# Editing a nanobody against a curlin associated repeat-containing protein

This site on a Flavobacteriaceae curlin associated repeat-containing protein posed a mixed chemical problem. Its strands and loops carried many carboxylates, which are costly to strip of water, beside exposed nonpolar side chains. All structures and binding effects described here were predicted by computation, and none was measured.

Target sequence: MKKVIFCAGALMFGAVAFAQSNFSSVDQSGNNNASDVDQQGLMNSSYVTQSGAHNSADVDQKAQDNEAFIIQSGDHNSAVTGQNDDGLQGPGDNFSWQYQSGNHNEAVISQDSPYTNGAGSGTVNSVAMQVQSGNGNEANIEQLNSNHISMQSQSGNNNSADDFQTGAGHESYTTQSGNNNESEVYQNGWGSDSYVMQTGNHNTSDVEQKGDRHLSWSLQSGNHNASTVMQSGSMQMSIVTQSGNHNSSMVNQGNLGQ

Starting nanobody: QVQLVETGGGLVQPGGSLRLSCTASGFSISKYKMTWYRQAPGKQRELVAVIYRYPDEINYTDSVRGRFTISRDNTKNMVYLQMNSLKPEDTAVYYCNVKGSKSWGQGTQVTVSS

Modelled complex:
Amino acid sequence: MKKVIFCAGALMFGAVAFAQSNFSSVDQSGNNNASDVDQQGLMNSSYVTQSGAHNSADVDQKAQDNEAFIIQSGDHNSAVTGQNDDGLQGPGDNFSWQYQSGNHNEAVISQDSPYTNGAGSGTVNSVAMQVQSGNGNEANIEQLNSNHISMQSQSGNNNSADDFQTGAGHESYTTQSGNNNESEVYQNGWGSDSYVMQTGNHNTSDVEQKGDRHLSWSLQSGNHNASTVMQSGSMQMSIVTQSGNHNSSMVNQGNLGQ
Amino acid sequence: QVQLVETGGGLVQPGGSLRLSCTASGFSISKYKMTWYRQAPGKQRELVAVIYRYPDEINYTDSVRGRFTISRDNTKNMVYLQMNSLKPEDTAVYYCNVKGSKSWGQGTQVTVSS
Repeated sequence: MKKVIFCAGALMFGAVAFAQSNFSSVDQSGNNNASDVDQQGLMNSSYVTQSGAHNSADVDQKAQDNEAFIIQSGDHNSAVTGQNDDGLQGPGDNFSWQYQSGNHNEAVISQDSPYTNGAGSGTVNSVAMQVQSGNGNEANIEQLNSNHISMQSQSGNNNSADDFQTGAGHESYTTQSGNNNESEVYQNGWGSDSYVMQTGNHNTSDVEQKGDRHLSWSLQSGNHNASTVMQSGSMQMSIVTQSGNHNSSMVNQGNLGQ
Repeated sequence: QVQLVETGGGLVQPGGSLRLSCTASGFSISKYKMTWYRQAPGKQRELVAVIYRYPDEINYTDSVRGRFTISRDNTKNMVYLQMNSLKPEDTAVYYCNVKGSKSWGQGTQVTVSS
């Protein structure tokens, strides 16, 4: 029984027309803003809004049903989204949202579903969101395969957040406020969650989750704190809380010889 | 700022091998996927190979699978493409790229002819 067919007589005709078409909206105000939208698939949607000056937006969408939003205000911000832009094939269904205010912020999202030719992967439907305010912040999300969520929020200056998710179903949430904080999250396998919160300056956090259904919660406040969490096997849980300055923590969890 | 420079091309007979190199400057390749493209005369630029941040995540276009190998050396900030069993249809200018770079370098010419 096809749930789609009946209610969309006229709507299905419109939906079929959209199934063959990409949509792009570019709204620029201010001075010397640039956008480059390249859509080479079906039913991809791109929404770019730029105000202020010298902002750059680059959207590259292939495959199907990808949706990208870039919203920039302020000056010299750079936002780049690639959704299945490697051109190798597969379904898309990815969602990206990049919001930049302030100056000289860089936001990069890459959502890919590498396949062997003709052997397509499953659903890819990942969500990536980046919110930057302040100056010189760098946010990078790379999601491979399916059903990942990554959200990065940066305020202050010169913060760096870098998430890499492969396998399926990972979630990563990073919040940085203050200056010169650095976060790296690597998730492989299935179903792991990472939470990183850094307040203050020069804090570093490195989370590596391999295997299934790990949970990592890392909180740093103060300055020059360093945290490393490595989880392997299944269902490891780590909570690291650092306050003060120059604190260092390393957590290594596994089931057998990890 | 971001600069990618391709080298290692040349003229080779069918069945021969070449190793292409891509030298990156202005950024660290360790945080990004890196891609080789090629463009034959009169055709659009096409994907050849992708290496993601972790070496076990690699993909190739079908026409080169089994013959070409992409690899990276993060400490040298370099990406490589080892091309074996070259065919005339592999003749093209080869480019490396990183997401966010809108400038293409000069590339490196690969010519496969008897």

Residues were numbered sequentially along each chain, not by an antibody scheme. Each design was built from the best so far, the incumbent, and compared with it.

## CDR2 around position 52

The Tyr52Val, Asn59Phe variant was built from the starting nanobody and was predicted to be the weaker binder. Binder Tyr52 had hydrogen-bonded to target Asp86 and lain against Asp112, Pro114 and Leu144, while binder Asn59 had met target Leu88 and Pro114. The variant could not be placed reliably, and neither edit could be blamed alone.

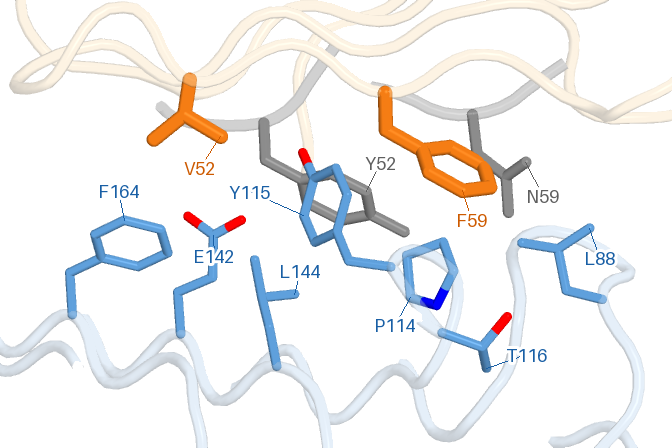
Tyr52Val and Asn59Phe near target Leu88, Pro114 and Leu144, with old side chains gray, new ones orange and target residues blue. Dashes in these pictures mark polar contacts in a single prediction; some don't hold up in repeat predictions, and the text doesn't count them.

As a result of Tyr52Trp and Arg53Asn, predicted affinity fell. Binder Arg53 had formed a salt bridge with target Asp162 and rested against Glu142 and Phe164. No dependable binding geometry emerged; the missing charge, the bulkier ring or both may have been responsible.

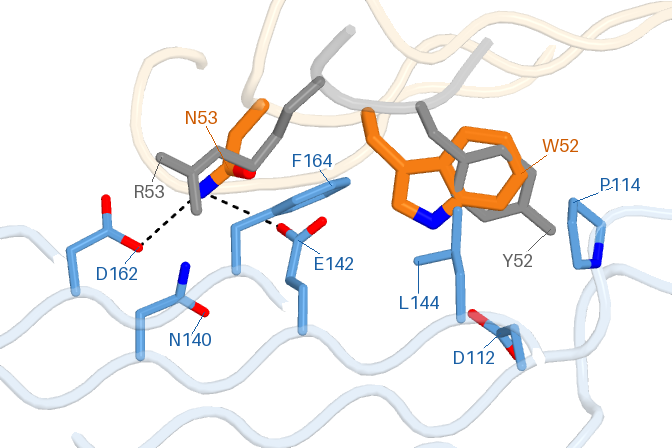
Tyr52Trp and Arg53Asn near target Pro114, Asp162 and Phe164.

Tyr52Arg alone was expected to lower affinity. Its placement was uncertain, but a flexible cation was apparently a poor substitute for a ring beside target Pro114 and Leu144, despite the nearby acids. The starting nanobody remained the incumbent.

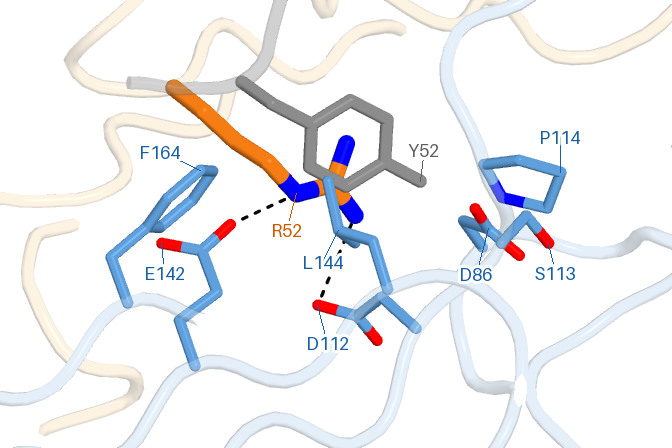
Tyr52Arg near target Asp86, Asp112, Pro114 and Leu144.

## The acidic strands and their nonpolar border

The Glu57Ile, Gly100Arg variant was modelled as a better binder than the incumbent. Binder Ile57 kept the contact with target Leu144 while removing a negative charge. Binder Gly100 had only grazed target Val80, whereas Arg100 formed a salt bridge with target Glu106, and binder Lys31 gained another with target Glu184. Both edits plausibly improved charge complementarity, and they were carried forward together.

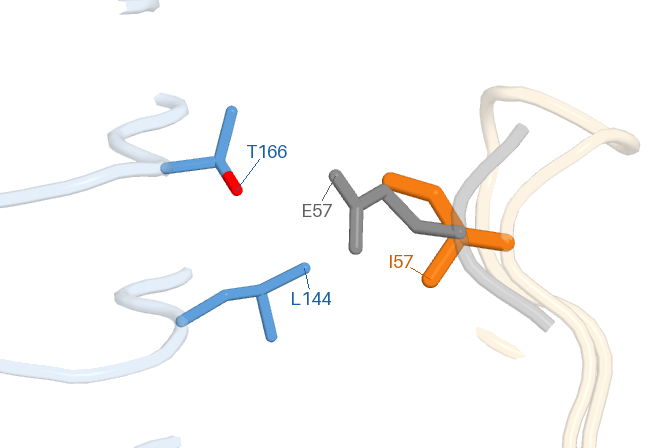
Glu57Ile beside target Leu144 and Thr166.

Built from this new incumbent, the Lys33Asn, Val50Lys variant was predicted to bind more weakly. Binder Lys33 had bonded to target Ser110 and Asp112, and binder Val50 had scarcely reached target Asp86. With no trustworthy arrangement of the new complex, the cause remained unresolved, and both edits were dropped.

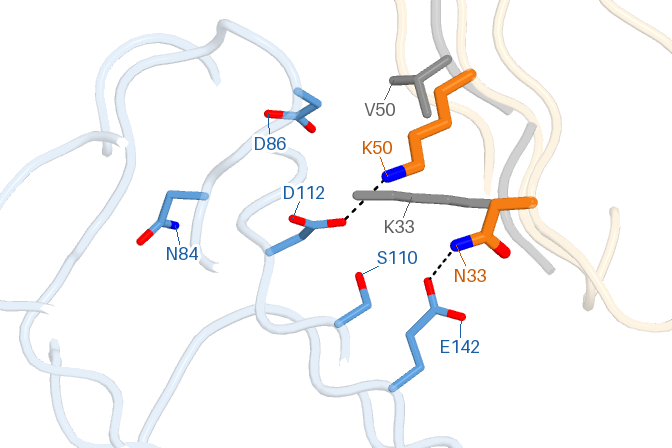
Lys33Asn and Val50Lys near target Asp86, Ser110 and Asp112.

With Lys99Arg and Arg100Lys, computed affinity was essentially unchanged. Binder Arg99 kept the salt bridge to target Asp60 and added Asp85, while binder Lys100 kept target Glu106 and added Glu138. The extra ion pairs brought no evident benefit, perhaps because desolvation offset them, and the incumbent stayed.

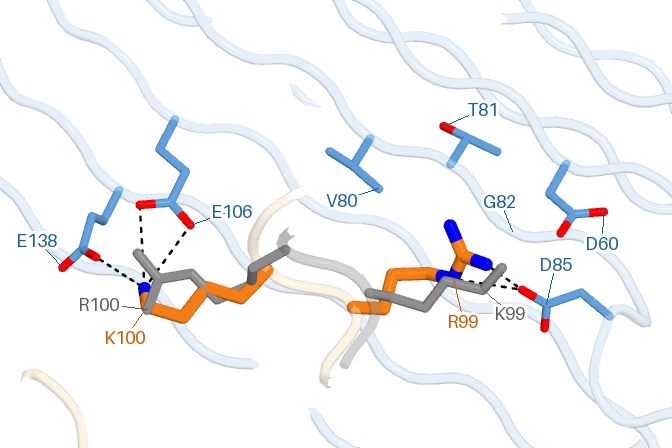
Lys99Arg and Arg100Lys near target Asp60, Asp85, Glu106 and Glu138.

Tyr52Met was expected to reduce affinity and was not retained. Methionine still touched target Leu144 but lost Asp112 and Pro114, and binder Arg53 lost a salt bridge to target Glu142. New contacts from binder Tyr32 and Arg100 apparently did not compensate, suggesting that the broad tyrosine ring supplied packing that a slender chain could not.

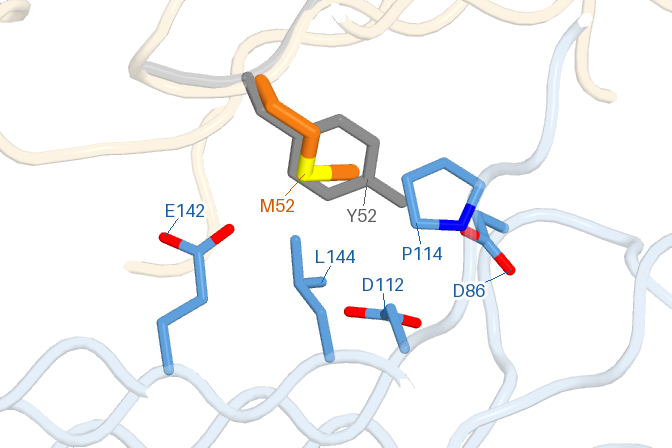
Tyr52Met near target Asp112, Pro114 and Leu144.

The Ile57Val, Lys102Arg variant was modelled as about as good a binder as the incumbent, which stayed. Binder Val57 traded target Leu144 for Pro114 and Tyr115. Binder Arg102 kept a hydrogen bond to target Ser56 and exchanged contact with Asp58 for a bond to the Ala57 backbone. These exchanges may have roughly balanced.

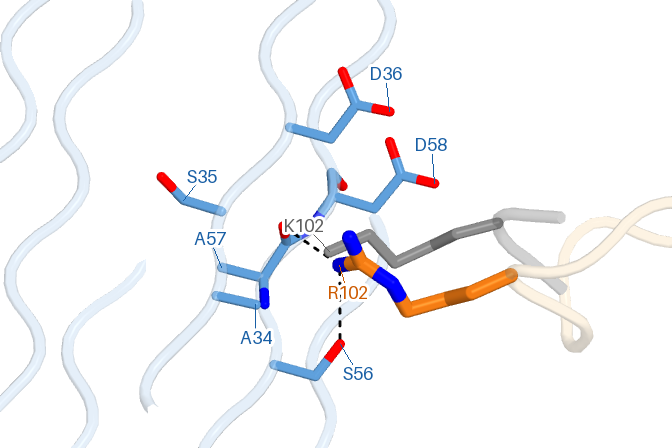
Lys102Arg near target Ser56, Ala57 and Asp58.

## The carboxylates at the centre of the site

The Lys33Ser, Lys99Arg variant was predicted to be the stronger binder and became the incumbent. The nanobody shifted on the target. Binder residue 33 left target Ser110 and Asp112 to hydrogen-bond with Glu142, while binder residue 99 moved from target Asp60 and Val80 to salt bridges with Asp85 and Asp112. Binder Arg100 left target Glu106 to lie over Val80 and Gly82, and binder Asn59 gained a hydrogen bond to target Asp86. The small serine may have made room for arginine, although neither edit was tested alone.

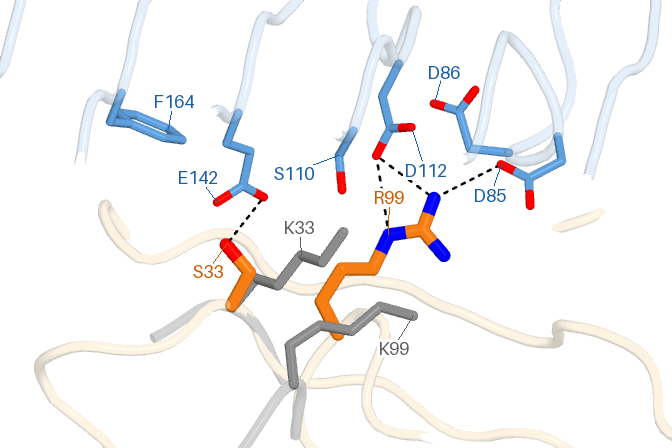
Lys33Ser and Lys99Arg near target Asp85, Asp112 and Glu142, with the old binder superimposed on the new pose.

As a result of Ser33Val and Arg100Asn, much predicted affinity was lost. Valine lacked the hydroxyl that had bonded to target Glu142. Asparagine lacked the reach and charge with which binder Arg100 had covered target Val80, Gly82 and Val108 and bonded to Asp85, Ser110 and Asp112. Either loss could have mattered, and the variant, which had no reliable placement, was discarded.

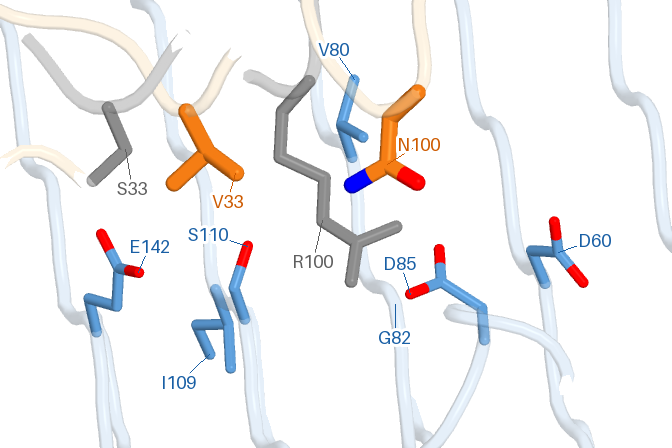
Ser33Val and Arg100Asn near target Val80, Asp85, Ser110 and Glu142.

Arg53Lys with Arg99Asp was expected to lower affinity sharply and was also discarded. Binder Arg53 had paired with target Glu142 and Asp162, and binder Arg99 with target Asp85 and Asp112. The new geometry was uncertain. Repulsion of the introduced aspartate was a likely cause, but the lysine could have contributed.

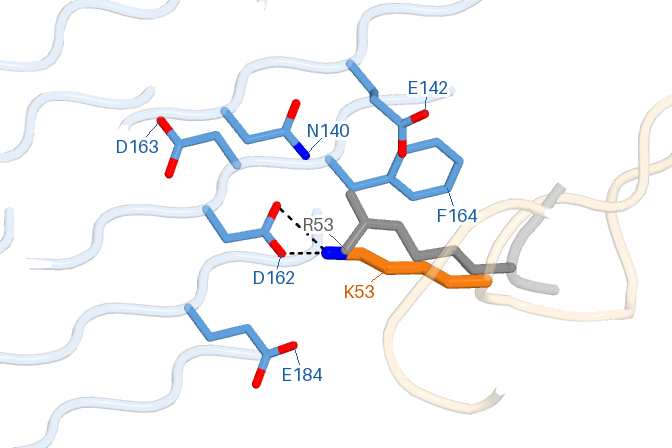
Arg53Lys near target Glu142, Asp162 and Phe164.

## The CDR2 rim

The Ile58Thr variant was modelled as binding about as well as the incumbent and was not adopted. Binder Ile58 had made no persistent target contact, and threonine only brushed target Pro114, consistent with a peripheral position.

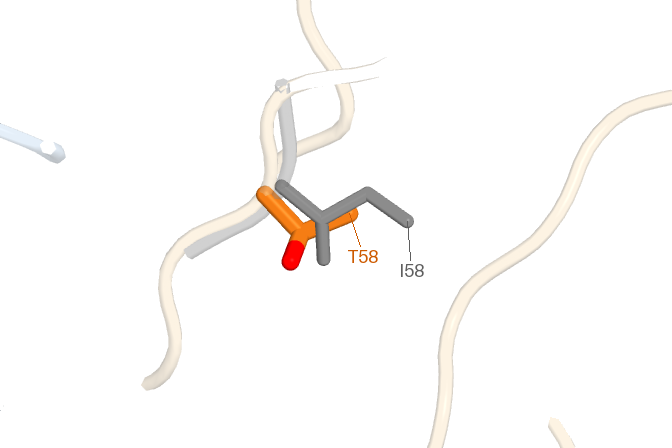
Ile58Thr, with no target residue close enough to be drawn.

The Pro55Asp variant was predicted to be the stronger binder and was carried forward. Binder Pro55 had lacked a steady partner, whereas aspartate hydrogen-bonded to target Tyr186 and Asn188. These neutral donors probably explained why an added acid suited an otherwise acidic target. The gain came despite binder Tyr52 losing its hydrogen bond to target Asp86.

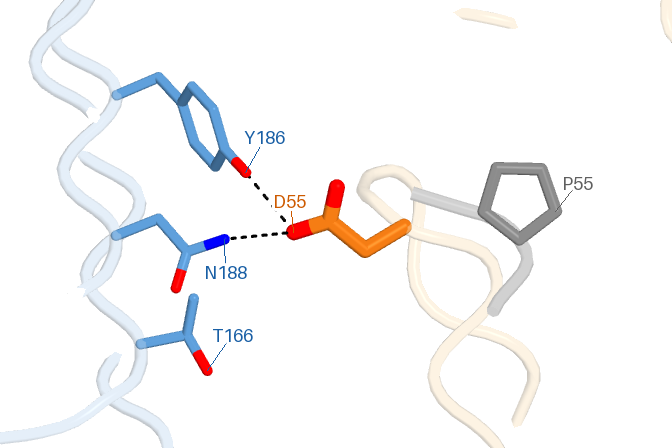
Pro55Asp near target Thr166, Tyr186 and Asn188, with the old binder superimposed on the new pose.

## CDR3 at position 99

With Arg99Phe, computed affinity fell steeply, and the incumbent stayed. Phenylalanine replaced the salt bridges to target Asp85 and Asp112 with only glancing contacts. Binder Tyr52 also lost its packing against target Asp112 and Pro114, as did binder Ile57 against target Pro114. A nonpolar ring presumably could not satisfy the clustered carboxylates.

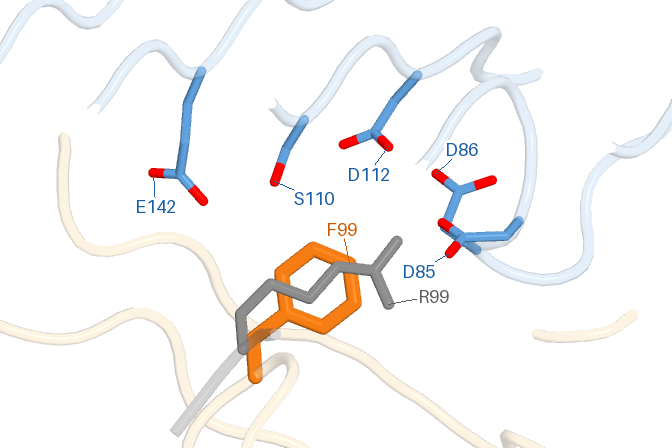
Arg99Phe near target Asp85, Asp86, Asp112 and Glu142.

## The whole interface

The best design carried Lys33Ser, Pro55Asp, Glu57Ile, Lys99Arg and Gly100Arg. It was predicted to bind far better than the starting nanobody, although its interface was modelled with only moderate confidence.

Final sequence: QVQLVETGGGLVQPGGSLRLSCTASGFSISKYSMTWYRQAPGKQRELVAVIYRYDDIINYTDSVRGRFTISRDNTKNMVYLQMNSLKPEDTAVYYCNVRRSKSWGQGTQVTVSS

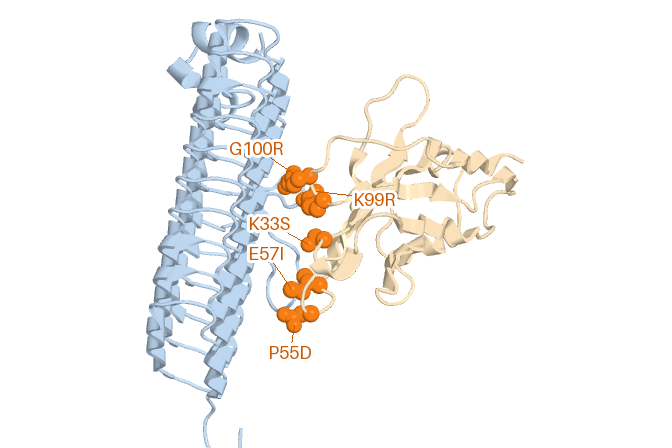
The final complex, with the target pale blue, the binder pale orange and side chains that differ from the start as orange spheres.

The predictions favored arginines at binder positions 99 and 100, facing target Asp85 and Asp112, together with a small hydrogen-bonding serine at binder position 33. In CDR2 they favored Tyr52 and a nonpolar residue 57 against target Pro114 and Leu144, binder Arg53 beside target Glu142 and Asp162, and an acceptor such as binder Asp55 for target Tyr186 and Asn188. Several of these preferences rested on paired edits. The predictions disfavored every design that replaced binder Tyr52 or removed a positive charge from binder position 53, 99 or 100. Adding positive charge was not sufficient, however: each side chain apparently had to suit its immediate partners.